The target is a YbgA family protein from Clostridium thailandense.

Target sequence: MIDKAERKRIEEEWAKYKYCIMERSYKFYKEISKSLSHSNISYEQFIGQINQFMSIKTDKSQILNTIYHVWGYFKKIASEEEKKQVLILINKYKNNQCSEREIKTLLYQYALKYNVTYLINSYYFNK

Starting nanobody binder, numbered sequentially along the chain: EVQLVESGGGLVQPGGSLRLSCAASGVTLSTIMNGWFRQAPGKGREFVATHIFTEYTSRTNYADSVKGRFTISRDNAGNSVYLQMNSLRAEDTAVYYCLFAFVRDPDTFRIADYWGQGTQVTVSS

Computed backbone of the complex, before any changes:
Amino acid sequence: MIDKAERKRIEEEWAKYKYCIMERSYKFYKEISKSLSHSNISYEQFIGQINQFMSIKTDKSQILNTIYHVWGYFKKIASEEEKKQVLILINKYKNNQCSEREIKTLLYQYALKYNVTYLINSYYFNK
Amino acid sequence: EVQLVESGGGLVQPGGSLRLSCAASGVTLSTIMNGWFRQAPGKGREFVATHIFTEYTSRTNYADSVKGRFTISRDNAGNSVYLQMNSLRAEDTAVYYCLFAFVRDPDTFRIADYWGQGTQVTVSS
């Protein structure tokens, strides 16, 4: 049984890890998200799950899926030039012409520009 | 450790000009973004200008409210960033903050961002 403070700690830490998990497995991202809404796992149990899933290697399709989810924060507020830049980089990445690093750098720069604090604080950008 | 020193703020009449400076020390890694942001009383922090650096591009961006009036620039070494502010208006009154963002660890791709303490710009007759 966990108290309210421990549950809040878990939820805050999950918000920081969710895109790290998503780019490894969208399935596990959904399983953890569901688990947190339906159970009283301890912080220790939660971190154990996170550590297990963080050991899974990323692959191109999971990376792309996650990029599209993160890009979703900006679709309605970005300028037409910024939208074009992101789509060009995504296409280059699909064709092995740039790295994930290039796209993550651009997305983090947009998070800073538009003050999207949820993304700024995310471990997805390896802070 | 990275330290940022801002200067150039002050009181100016409408239509006047100011040049803000931000000098970084302790920087040993490549800068990926310089920026200027501002915060007026009772408001959230607002984007003003950014200069983005990638392996293949160097690109400036401005808020619509400052386009044509403000110019972001940097020195050749990349240790200082500037904001030239022309044709100042009352609505430009705010505390201005500089931003340096860079790759902390080239092997693990870690980004670190540092913010100045802010410099006051007041546009008043």

Every structure and binding outcome here comes from prediction, and none has been measured.

The first mutant changes the binder's I to V at position 52 in CDR2 and V to P at position 103 in CDR3, and is expected to help. The smaller V52 still rests against target Q109, while P103 settles against target R101, which valine only grazed. Proline may steady the loop by restricting its backbone, but neither edit can be credited alone. Both carry forward into the parent, the best design so far.

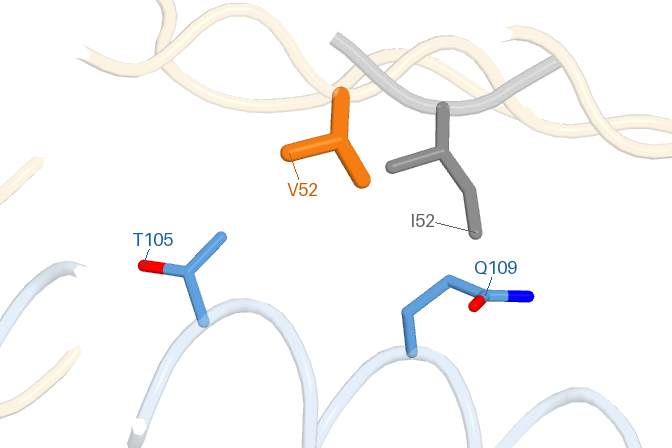
I to V at position 52 near target T105 and Q109, with the old side chain gray, the new one orange and target residues blue. The close-ups each come from a single predicted structure, whose polar contacts are dashed; the text counts only contacts that most of the models share.

Changing I to L at position 111 and D to N at position 113, both in CDR3, is predicted to destabilize the complex. N113 keeps aspartate's hydrogen bond to target Y108. L111 retains contact with target Y108 and a backbone hydrogen bond to target F125, but loses target T105. That lost packing may be the cost, and the parent stays.

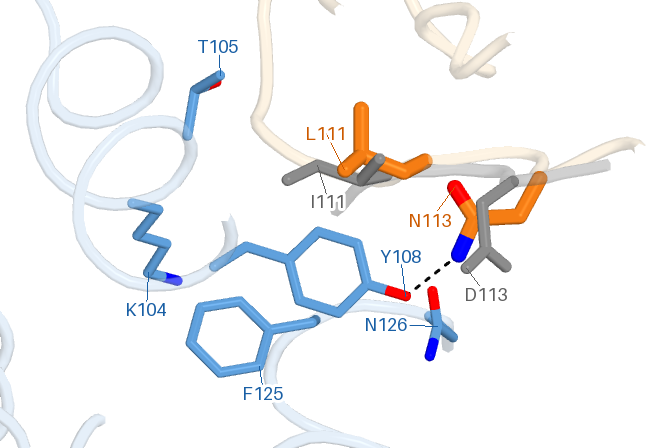
I to L at position 111 and D to N at position 113, with target T105, Y108 and F125.

In CDR1, I to D at position 32 is expected to hurt. The binder trades packing against target T105 for a salt bridge to target R101. Charged groups must shed water to pair, so the bridge may not repay both that cost and the lost nonpolar contact.

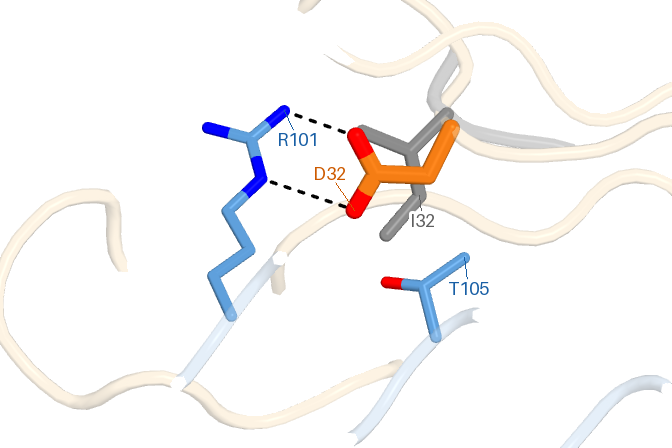
I to D at position 32, with target R101 and T105.

The next mutant combines T to G at position 57 in CDR2 with I to L at position 111, and is predicted to destabilize the complex greatly. In the parent, T57 hydrogen-bonds to target E102. Glycine removes that hydroxyl and loosens the backbone, which could matter, but the mutant has no reliable bound structure to inspect.

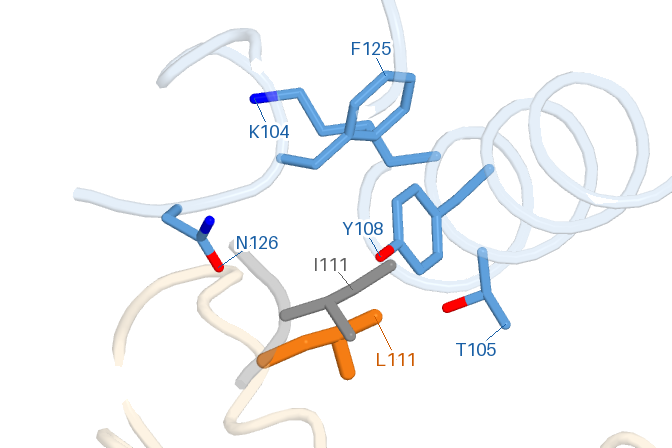
I to L at position 111, with target T105, Y108 and F125.

Two CDR3 edits, R to V at position 104 and R to K at position 110, are expected to hurt badly. Both parent arginines lie against target K127 despite sharing its positive charge. Valine lacks their reach, and lysine keeps the charge without the flat guanidinium group, so shape may count here. The mutant cannot be placed with confidence, and the two effects remain unseparated.

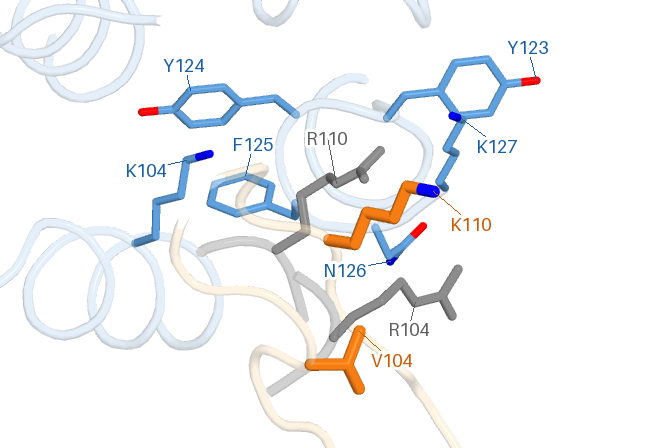
R to V at position 104 and R to K at position 110, laid onto the parent's pose near target F125, N126 and K127.

On its own, I to L at position 111 is predicted to destabilize the complex. Leucine again keeps target Y108 and F125 while losing T105, and new contacts from binder I32 and V52 do not make up the difference. Isoleucine and leucine are the same size, but isoleucine branches closer to the backbone, which probably fits this helix surface better.

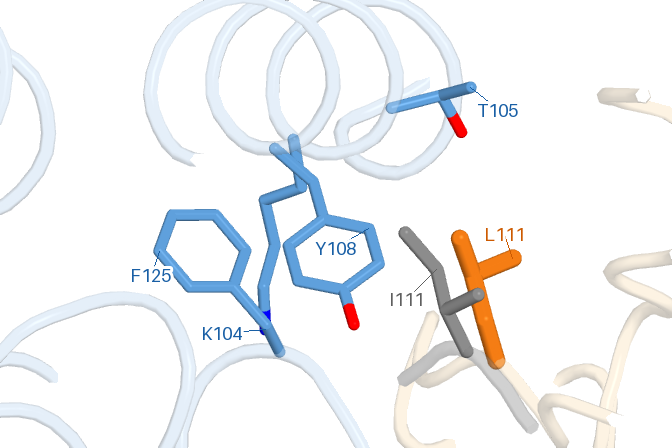
I to L at position 111, with target K104, T105, Y108 and F125.

Editing T to V at position 50 in CDR2 and D to T at position 107 in CDR3 leaves predicted binding about the same. V50 loses threonine's hydrogen bond to target Q109 but keeps the packing. D107 has no consistent partner, and T107 only brushes target R101. The hydrogen bond may be dispensable, unless the edits offset each other. Neither is kept.

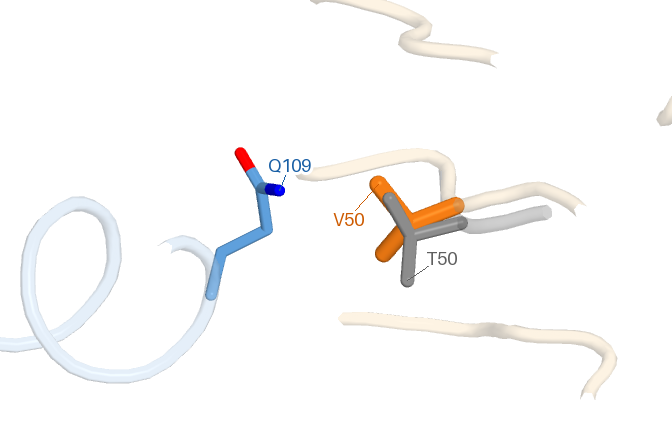
T to V at position 50, with target Q109.

With V to I at position 52 and L to I at position 99 in CDR3, the prediction is a large destabilization. The parent's V52 contacts target Q109 and its L99 skims target L112, while the mutant yields no trustworthy pose. The starting design accommodates I52, so suspicion falls on position 99 or the combination, though these modest contacts do not explain so large a loss.

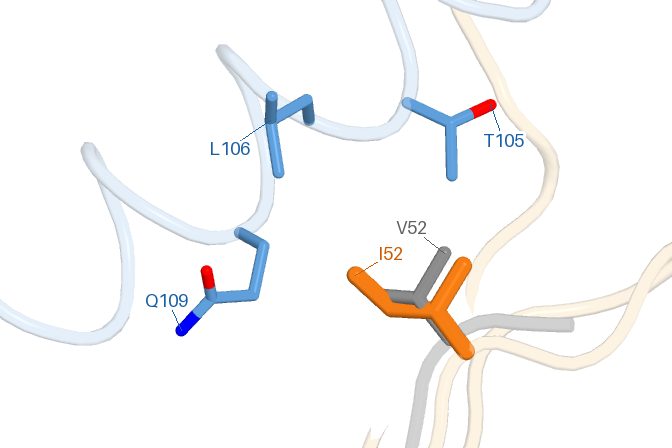
V to I at position 52, laid onto the parent's pose near target T105, L106 and Q109.

Changing F to N at position 109 in CDR3 is expected to hurt severely. The parent's ring lies against target E100 and R101, and with asparagine no convincing complex emerges. Even charged residues offer hydrocarbon stretches to pack against, and a small polar amide probably cannot cover them as a ring does.

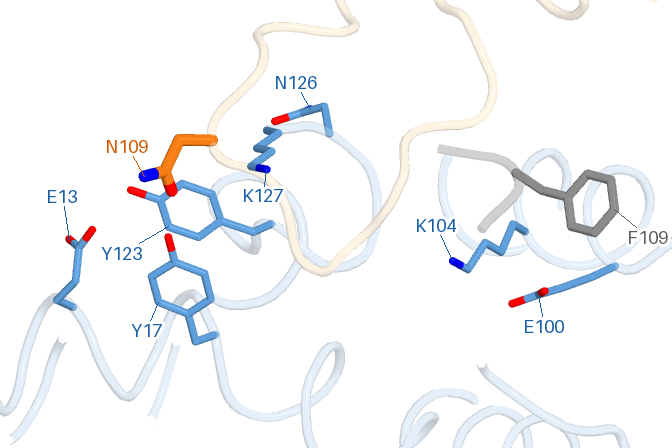
F to N at position 109, laid onto the parent's pose near target E100, K104 and Y123.

A mutant with Y to S at position 56 in CDR2 and R to L at position 110 is predicted to destabilize the complex sharply. In the parent, Y56 touches target Q97, C98 and E102 and hydrogen-bonds to the backbone of Q97, while R110 meets target K127. Both replacements are shorter and may fail to reach, but without a dependable pose the blame cannot be divided.

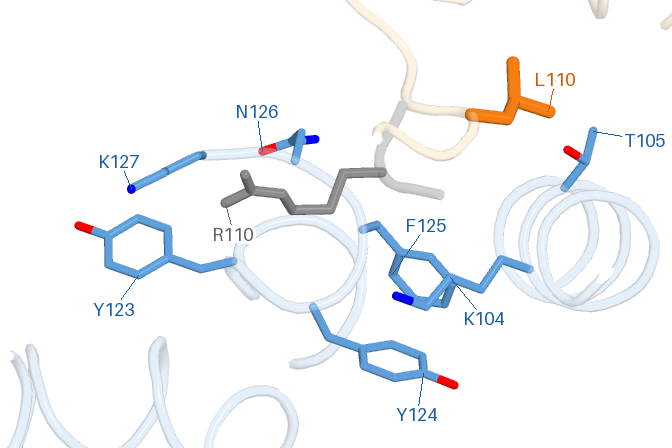
R to L at position 110, laid onto the parent's pose near target F125, N126 and K127.

In CDR2, T to L at position 54 is predicted to stabilize the complex. Threonine hydrogen-bonds to target E102 and touches T105. Leucine gives up that bond but spreads across target R101, E102 and T105, and binder R110 gains a backbone hydrogen bond to target R101. Broader packing seems to outweigh the polar contact, and this mutant becomes the parent.

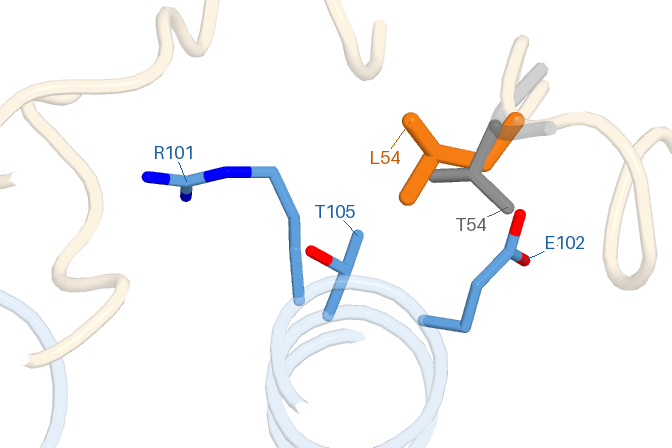
T to L at position 54, with target R101, E102 and T105.

The edit Y to K at position 56 is expected to hurt greatly. In this parent, the tyrosine sits against target K92, C98 and E102, whereas the mutant finds no credible placement. Lysine lacks the broad ring and may also be repelled by target K92.

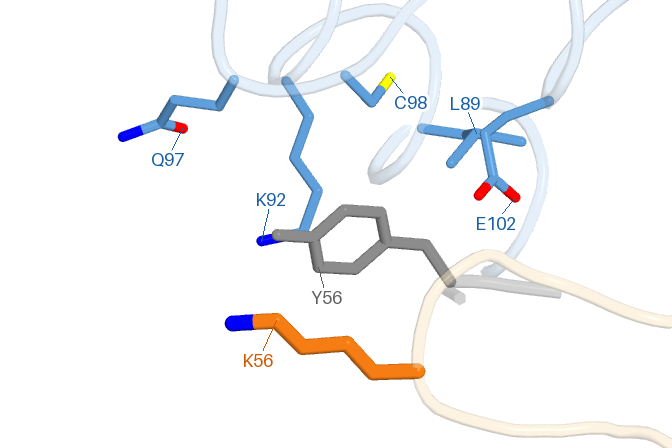
Y to K at position 56, laid onto the parent's pose near target K92, C98 and E102.

Pairing R to L at position 110 with I to L at position 111 is predicted to destabilize the complex. L110 touches target N126 in place of arginine's contacts with R101, F125 and K127. L111 gains a backbone hydrogen bond to target K127 but again loses T105. Since L111 is already unfavorable alone in the earlier parent, the share due to L110 is unclear.

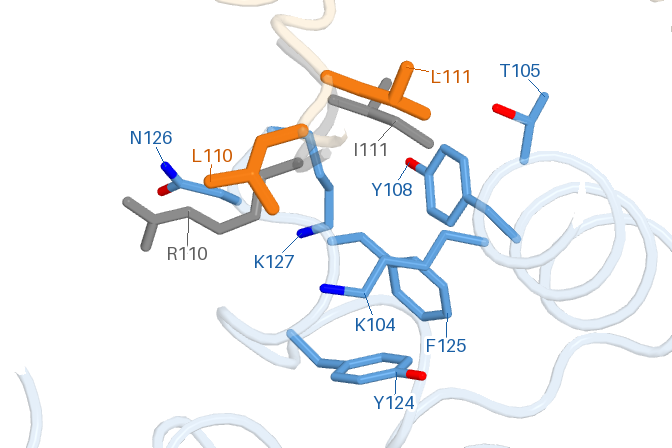
R to L at position 110 and I to L at position 111, with target T105, Y108, F125, N126 and K127.

In CDR1, M to I at position 33 is expected to hurt. Isoleucine keeps methionine's contacts with target Y108, Q109 and L112 and adds T105. Elsewhere, however, binder Y56 loses target K92 and C98, and binder F109 loses target E100. The stiffer, branched side chain may shift how the whole binder sits, so a local gain can mislead.

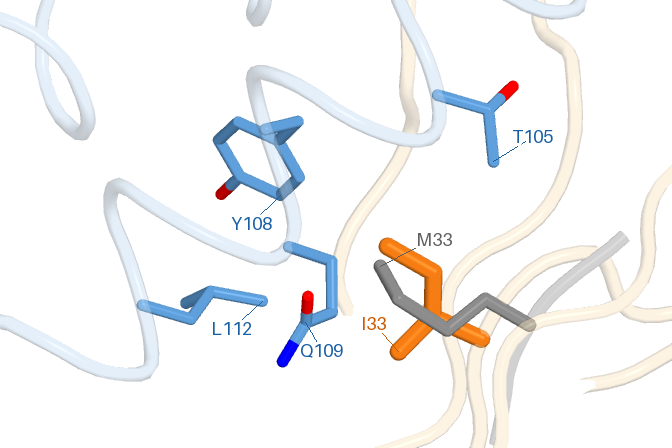
M to I at position 33, with target T105, Y108, Q109 and L112.

Applied to the current parent, I to D at position 32 is predicted to destabilize the complex. Here I32 only grazes target R101 and T105, so lost packing is a thin explanation. D32 again forms a salt bridge to target R101, while binder R110 loses its backbone bond to that residue and its contact with target F125. In both parents, the charge appears to cost more than the bridge returns.

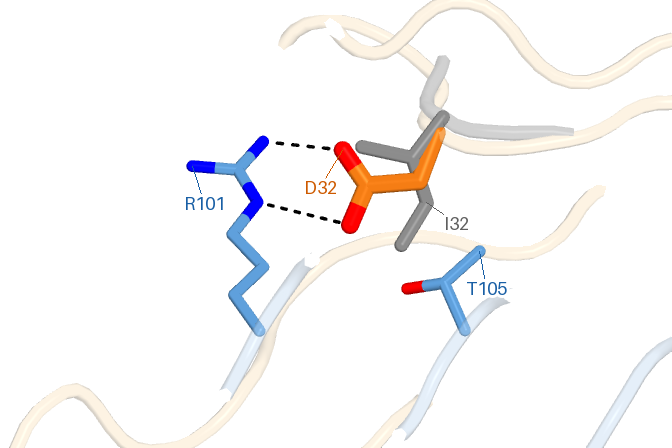
I to D at position 32, with target R101 and T105.

Changing F to Y at position 109 makes little difference to predicted binding. Tyrosine preserves the packing against target E100 and R101 and the backbone hydrogen bond to R101. Taken with the asparagine mutant, this suggests that the ring matters and the hydroxyl adds little. The parent is retained.

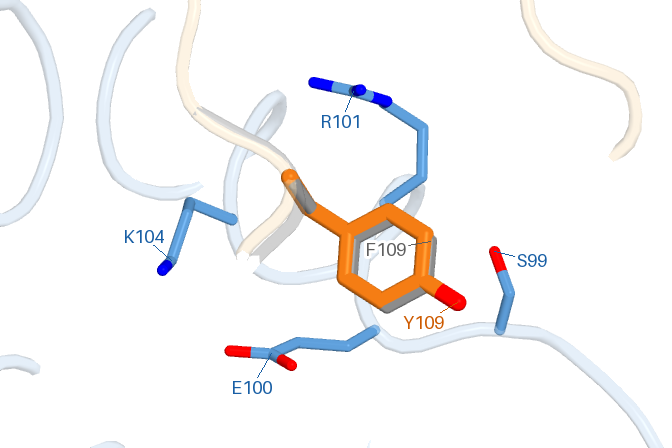
F to Y at position 109, with target S99, E100, R101 and K104.

The best design overall carries I to V at position 52, T to L at position 54 and V to P at position 103. It is predicted to bind far better than the start, with moderate confidence in the modelled interface.

Final sequence: EVQLVESGGGLVQPGGSLRLSCAASGVTLSTIMNGWFRQAPGKGREFVATHVFLEYTSRTNYADSVKGRFTISRDNAGNSVYLQMNSLRAEDTAVYYCLFAFPRDPDTFRIADYWGQGTQVTVSS

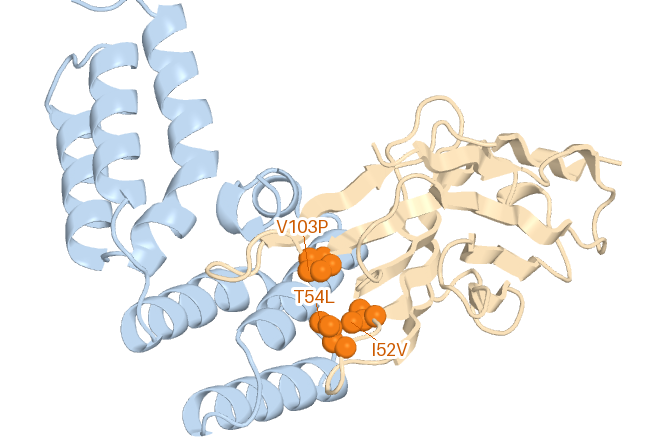
The whole final complex, with the target pale blue, the binder pale orange and side chains that differ from the start as orange spheres.

The predictions favor a binder that covers the target's helical stretch from E100 to K113 with well-fitted nonpolar and aromatic side chains, even where that surface is charged. Single edits support leucine at binder position 54, tyrosine at 56, either phenylalanine or tyrosine at 109, isoleucine at 111 and flexible methionine at 33. V52 and P103 are favored as a pair. Binder T57, which bonds to target E102, and binder R104 and R110, which meet the target's C-terminal end, look worth keeping, although that evidence comes from combined edits. The binder's framework residues F37, F47 and W115 cover target L112 and K113 but remain untested.

The predictions disfavor removing the rings at binder positions 56 and 109, changing the branching at 33 or 111, and placing aspartate at 32 for the sake of a salt bridge. On this surface they tend to reward fit and coverage over added charge pairs.